Reshaping a nanobody against a flagellar protein

The surface this nanobody covers, on a flagellar protein from Bacillaceae, is built from helices and loops and mixes charged, polar and hydrophobic side chains. Every structure and every effect on binding described here comes from computation, not experiment.

Target: MSEAQKLLTNLLLLTEEIIQQANAIHPSMKENAPKQLERVQSLLDQRECVIKELDALLKLRRNEDGGQQALRWNEDEQQQIKRLQTLERTLQVKMGSLHQSFSKQMHRIHETKSMSKKYIAAYQTIATDGSFIDKRK

Starting nanobody: QVQLVESGGGLVQVGGSLRLSCVVSGSVFSLSPVGWYRQAPGKRREMVADIYLTSSTNYAGSVKGRFTISRDNAKKTSYLQMNNVKPEDTGVYYCRLENDGSYWGQGTQVTVSS

Residues are numbered sequentially along each chain, without an antibody numbering scheme. Each step mutates the binder and is compared with the best design so far, initially the starting sequence.

1. What does Ser27→Asp + Phe29→Gly + Ser55→Tyr + Asp100→Gly do to the interaction? Ser27 grazes the target's Gln85, Ser55 its Asp55, and Asp100 its Arg72 and Gln78, while Phe29 has no stable partner. Result: It is predicted to loosen the interaction greatly, and the set is dropped. No reliable pose emerges. The new glycines may make the loops too flexible, but no single mutation can be blamed.

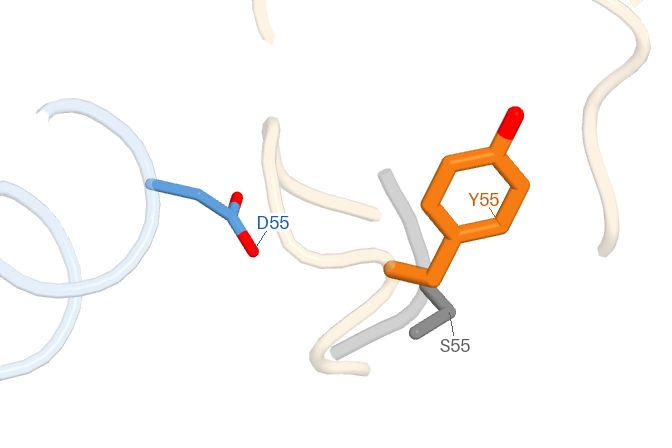
Ser55→Tyr near the target's Asp55, with the variant laid onto the earlier pose, the old side chain gray, the new one orange and target residues blue. Throughout, dashed lines are the polar contacts of just the one model drawn; only those that persist from model to model count as bonds in the text.

2. If you tried Leu53→Thr, what would you anticipate? This CDR2 leucine nestles against the target's Ile51, Leu54, Asp55, Leu58 and Trp73, and its backbone hydrogen-bonds to Asp55. Result: A steep decline in predicted binding, so leucine stays. The variant cannot be placed with confidence. Short, branched and polar, threonine probably fails to reach across this largely hydrophobic patch.

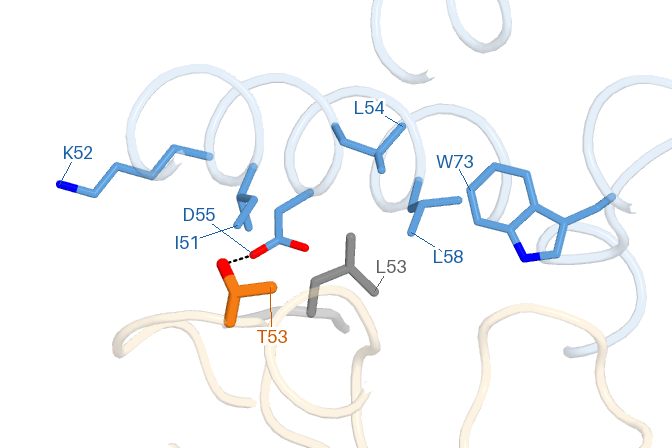
Leu53→Thr among the target's Ile51, Leu54, Asp55, Leu58 and Trp73.

3. Does Ser27→Lys + Phe29→Asn + Leu31→Lys + Asn58→Tyr strengthen the binder's hold? Ser27 and Phe29 make little or no contact. Leu31 lies against the target's Leu11 and Leu84 with a backbone hydrogen bond to Trp73, and Asn58 rests on the target's Arg62. Result: No, predicted binding gets much weaker, and the set is discarded. There is no trustworthy pose. A charged lysine among leucines is a plausible cause, though it is not tested alone.

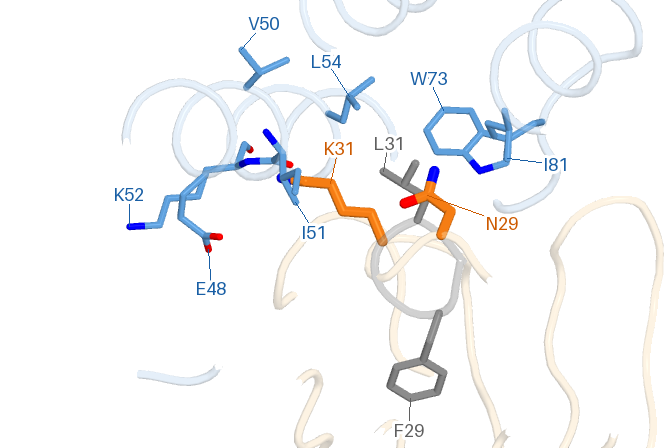
Leu31→Lys and Phe29→Asn laid onto the earlier pose, with target residues including Ile51, Leu54, Trp73 and Ile81.

4. Should I worry that Val28→Ser + Pro33→Leu + Ser56→Phe + Gly101→Trp might wreck binding? Val28 leans on the target's Gln85 and Pro33 on its Leu71. Ser56 skims the target's Asp55 and Lys59, and Gly101 its Arg72. Result: Yes, binding is predicted to worsen sharply, and none is kept. The model finds no convincing arrangement. Aromatic rings replacing tiny residues may crowd the interface, but the cause remains open.

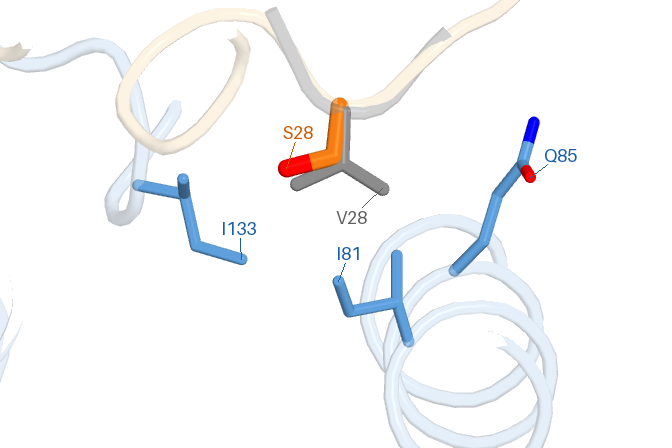
Val28→Ser laid onto the earlier pose, near the target's Ile81, Gln85 and Ile133.

5. Is Tyr52→Trp harmful or helpful? The CDR2 tyrosine sits against the target's Leu58, Lys59, Arg62 and Leu71. Result: Very harmful, by prediction, so tyrosine stays. The complex no longer settles into a dependable pose. Tryptophan is also aromatic, but its larger double ring probably fits poorly between these side chains.

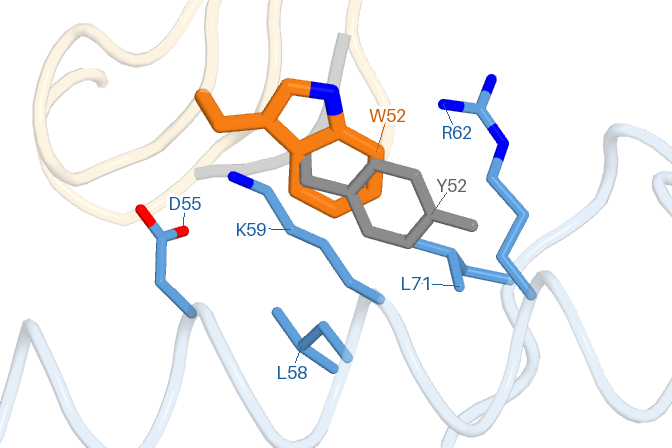
Tyr52→Trp beside the target's Leu58, Lys59, Arg62 and Leu71.

6. What does Leu53→Arg do to the interaction? The leucine still occupies the patch around the target's Ile51, Leu54, Leu58 and Trp73. Result: Nothing notable; the predicted interaction holds, and the mutation is not adopted. The pose shifts, and arginine forms a salt bridge with the target's Glu48, touches Ile51 and Ile133, and keeps the backbone bond to Asp55. Unlike threonine, it has a long stem and a charged tip, which may compensate for the lost leucine contacts.

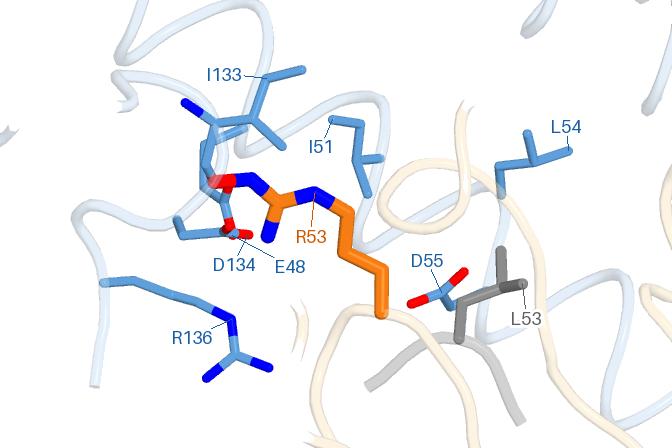
Leu53→Arg with the target's Glu48, Ile51, Asp55 and Ile133.

7. What outcome would you expect from Ser27→Ala? This CDR1 serine only brushes the target's Gln85. Result: A large predicted improvement, making this the best design so far. Alanine is just as peripheral, so its own contacts do not explain the gain. Elsewhere, the binder's Pro33 reaches the target's Trp73, Ser56 hydrogen-bonds to Asp55 and Glu98 meets Arg72, while backbone bonds from Gly26 and Asn99 disappear. Removing the hydroxyl may let the loops settle differently.

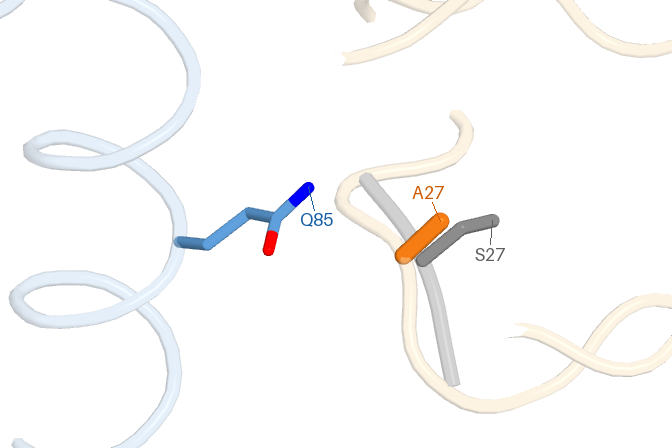
Ser27→Ala next to the target's Gln85.

8. Does Val28→Glu + Pro33→Ile + Arg96→Tyr + Asn99→Ile strengthen the hold? Val28 touches the target's Gln85 and Glu88, and Pro33 its Leu71 and Trp73. In CDR3, Arg96 grazes the target's Arg72 and Asn99 hydrogen-bonds to Gln85. Result: Yes, predicted binding strengthens, and all four are carried forward. Glu28 adds contact with the target's Arg89 and a backbone bond to Gln85, while Ile33 extends to Leu58. Tyr96 rests on Ala70 and hydrogen-bonds to the Leu71 backbone, and Ile99 lies against Gln85. Fuller hydrophobic contact and less positive charge near Arg72 may both help, but the credit belongs to the group.

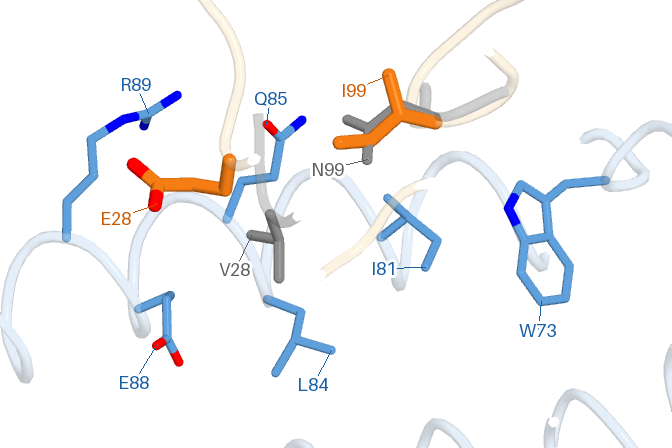
Val28→Glu and Asn99→Ile with target residues including Gln85, Glu88 and Arg89.

9. Could Ala27→Asn + Glu28→Asp + Ser55→Gln + Gly101→Leu wreck binding? Glu28 spans the target's Gln85, Glu88 and Arg89, and the backbone of Ser55 bonds to the target's Asp55. Ala27 skims Gln85, and Gly101 skims Gln78. Result: Yes, binding is predicted to worsen greatly, and the set is dropped. In a shifted pose, Asp28 loses Arg89 and the backbone bond to Gln85. Gln55 bonds to the target's Lys137 backbone instead of Asp55, Asn27 stays marginal and Leu101 finds no lasting partner. Aspartate's shorter reach may be part of the cost.

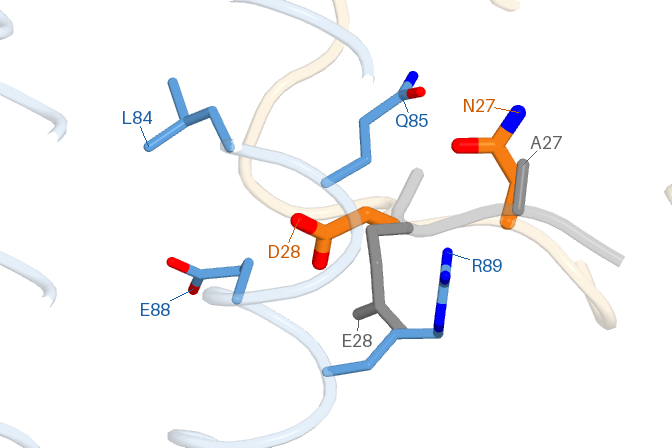
Glu28→Asp and Ala27→Asn near the target's Gln85, Glu88 and Arg89.

10. Is Thr54→Ser harmful or helpful? This CDR2 threonine presses against the target's Asp55, hydrogen-bonding to it through both backbone and side chain. Result: Helpful, according to the prediction, and it joins the best design so far. Serine keeps only the backbone bond to Asp55 and now touches the target's Arg136. The binder's Tyr52 gains contact with Asp55 and Leu31 with Glu88, while Leu53 leaves Ile51 and Leu54. Losing a methyl group may let the loop sit more comfortably.

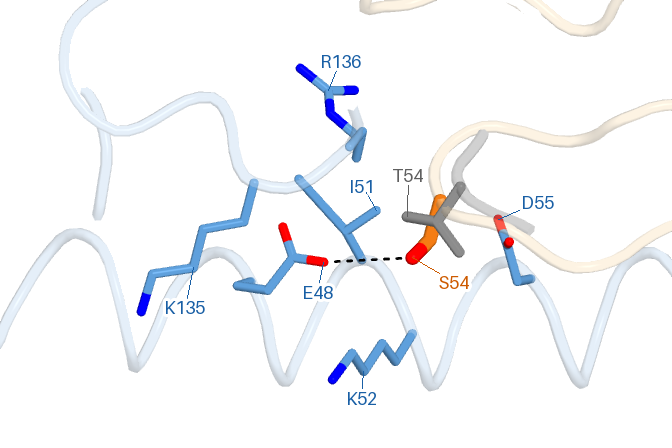
Thr54→Ser with target residues including Asp55 and Arg136.

11. What does Ser32→Asn do to the interaction? This CDR1 serine has no lasting contact with the target. Result: It loosens the predicted interaction greatly, so serine stays. Asparagine makes no stable contact either, but its neighbors rearrange: Glu28 loses its backbone bond to the target's Gln85 and Ser30 its backbone bond to Arg136, while Ser30 and Leu31 form new ones to Gln85. The effect is probably indirect, through the shape of the loop.

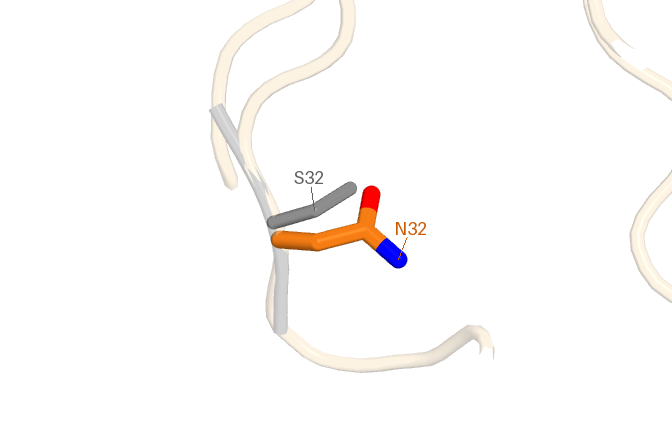
Ser32→Asn, with no target residue close enough to be drawn.

12. If you tried Glu28→Leu + Leu53→Val + Tyr96→Ile + Glu98→Ser, what would you anticipate? Glu28 lies along the target's Gln85, Glu88 and Arg89, and Leu53 now offers just its backbone bond to Asp55. Tyr96 holds the target's Ala70 and Leu71, and Glu98 its Arg72 and Trp73. Result: A large predicted decline, and the set is discarded. Leu28 loses Arg89, Ile96 loses steady contact altogether, and Ser98 retains only a hydrogen bond to Trp73. Val53 picks up Ile51 and Arg136. The weaker CDR3 hold on the target's loop is a likely contributor.

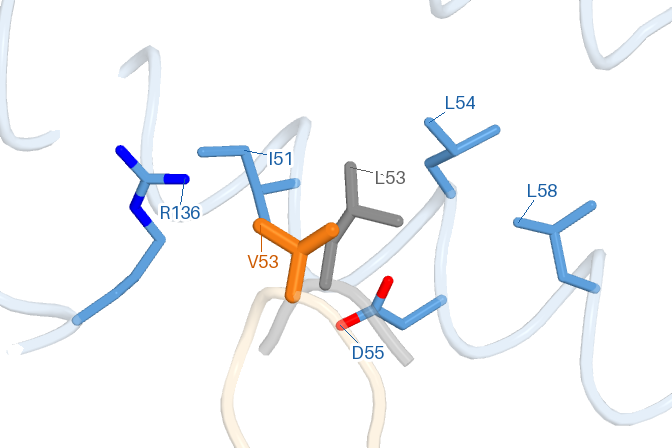
Leu53→Val with target residues including Ile51, Asp55 and Arg136.

13. Does Asp100→His strengthen the hold? The CDR3 aspartate now lies against the target's Lys82 and hydrogen-bonds to Gln85. Result: No, predicted binding gets much weaker, so aspartate stays. Histidine touches Ile81 and Lys82 but loses the Gln85 bond, and the binder's Ile33, Tyr37 and Tyr52 each give up contact with the target's loop. A small, negative side chain probably suits the spot beside Lys82 better than a mostly neutral ring.

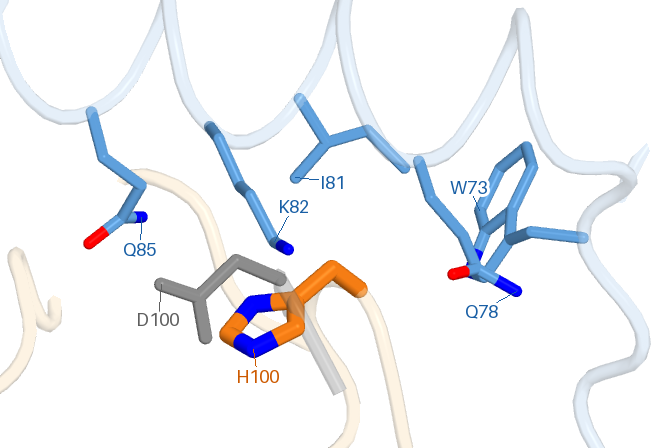
Asp100→His near the target's Ile81, Lys82 and Gln85.

14. Should I be worried about Ser55→Gly? The binder's Ser55 hydrogen-bonds to the target's Asp55 through its backbone. Result: No, it seems to leave predicted binding alone, and serine is retained. Glycine makes the same bond, which suggests that the serine side chain contributes little.

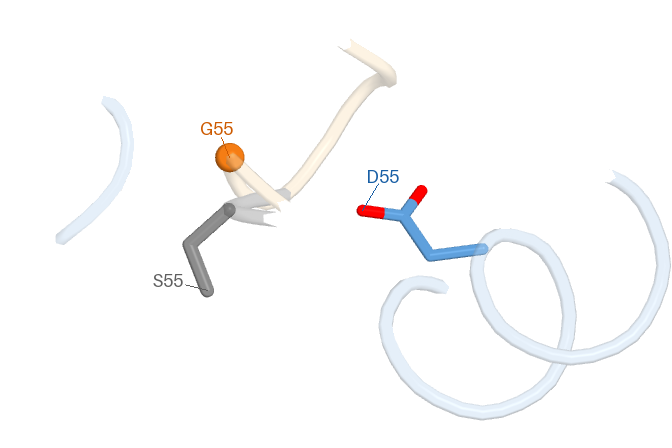
Ser55→Gly beside the target's Asp55.

15. Is Leu31→His harmful or helpful? The CDR1 leucine now rests against the target's Leu84, Gln85 and Glu88. Result: Harmful, in the model, so leucine stays. Histidine still touches Leu84 and adds hydrogen bonds to Glu88 and Arg136, but the target's Gln85 loses its contacts with binder residues 31, 99 and 100. The new polar bonds apparently do not repay those losses.

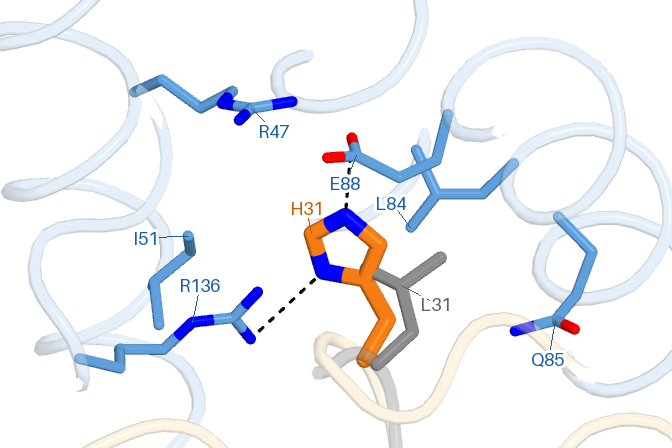
Leu31→His with the target's Leu84, Gln85, Glu88 and Arg136.

16. What does Tyr52→Val + Leu53→Phe + Tyr96→Trp + Ile99→Val do to the interaction? Tyr52 covers the target's Asp55, Leu58, Lys59 and Leu71, and the Leu53 backbone bonds to Asp55. Tyr96 engages the target's Ala70 and Leu71, and Ile99 its Gln85. Result: It loosens the predicted interaction, and the set is dropped. Val52 loses Lys59 and Leu71, while Trp96 touches Leu71 but loses Ala70 and the hydrogen bond. Phe53 gains Ile51, Leu54 and Trp73, and Val99 stays on Gln85. Giving up the tyrosines may outweigh what phenylalanine adds.

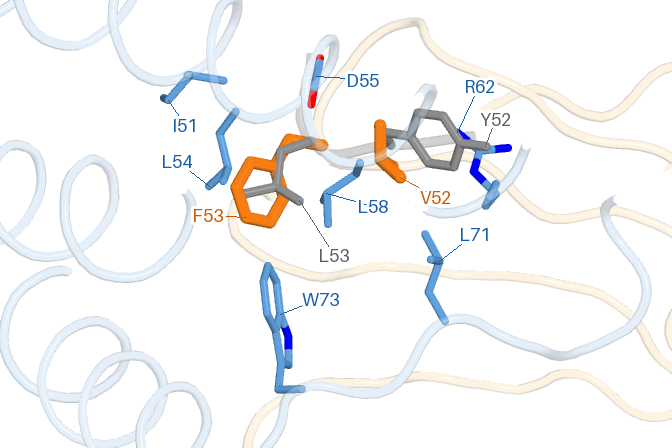
Leu53→Phe and Tyr52→Val with target residues including Ile51, Leu54, Leu58, Leu71 and Trp73.

The best design overall comes from step 10 and carries Ser27→Ala + Val28→Glu + Pro33→Ile + Thr54→Ser + Arg96→Tyr + Asn99→Ile. It is predicted to bind far better than the starting nanobody, with a confidently modelled interface.

Final nanobody: QVQLVESGGGLVQVGGSLRLSCVVSGAEFSLSIVGWYRQAPGKRREMVADIYLSSSTNYAGSVKGRFTISRDNAKKTSYLQMNNVKPEDTGVYYCYLEIDGSYWGQGTQVTVSS

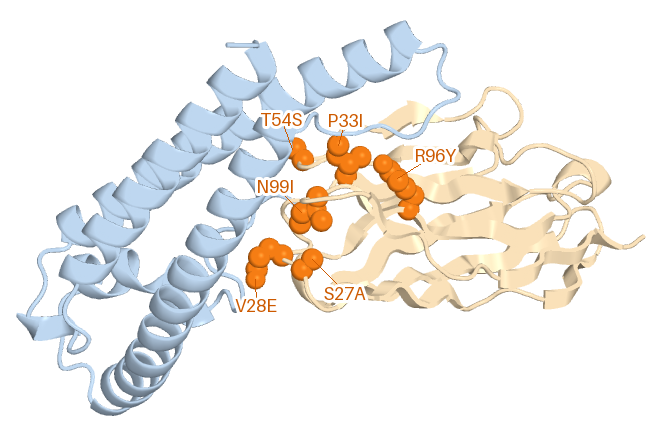
The final complex, with the target pale blue, the binder pale orange and side chains that differ from the start as orange spheres.

What does this target want from a binder? The predictions favor a CDR2 whose backbone, from residues 53 to 56, hydrogen-bonds to the target's Asp55, with serine preferred to threonine at 54 and serine or glycine at 55. The binder's Tyr52 and Ile33 cover the target's Leu58 and Leu71, while Asp50 and Tyr37 engage Arg62. Binder position 53 appears to need reach, since arginine can stand in for leucine and threonine cannot.

Along the target helix from Lys82 to Arg89, the predictions favor leucine at binder position 31 and aspartate at 100, with alanine at 27 on the edge. The binder's Tyr96 and Glu98 hold the target loop from Ala70 to Trp73. Glu28, Ile33, Tyr96 and Ile99 have support only as a group.

The models argue against tryptophan at binder position 52, threonine at 53, histidine at 31 or 100, and asparagine at 32. Extra hydrogen bonds do not guarantee better predicted binding, and residues with little or no target contact can matter greatly.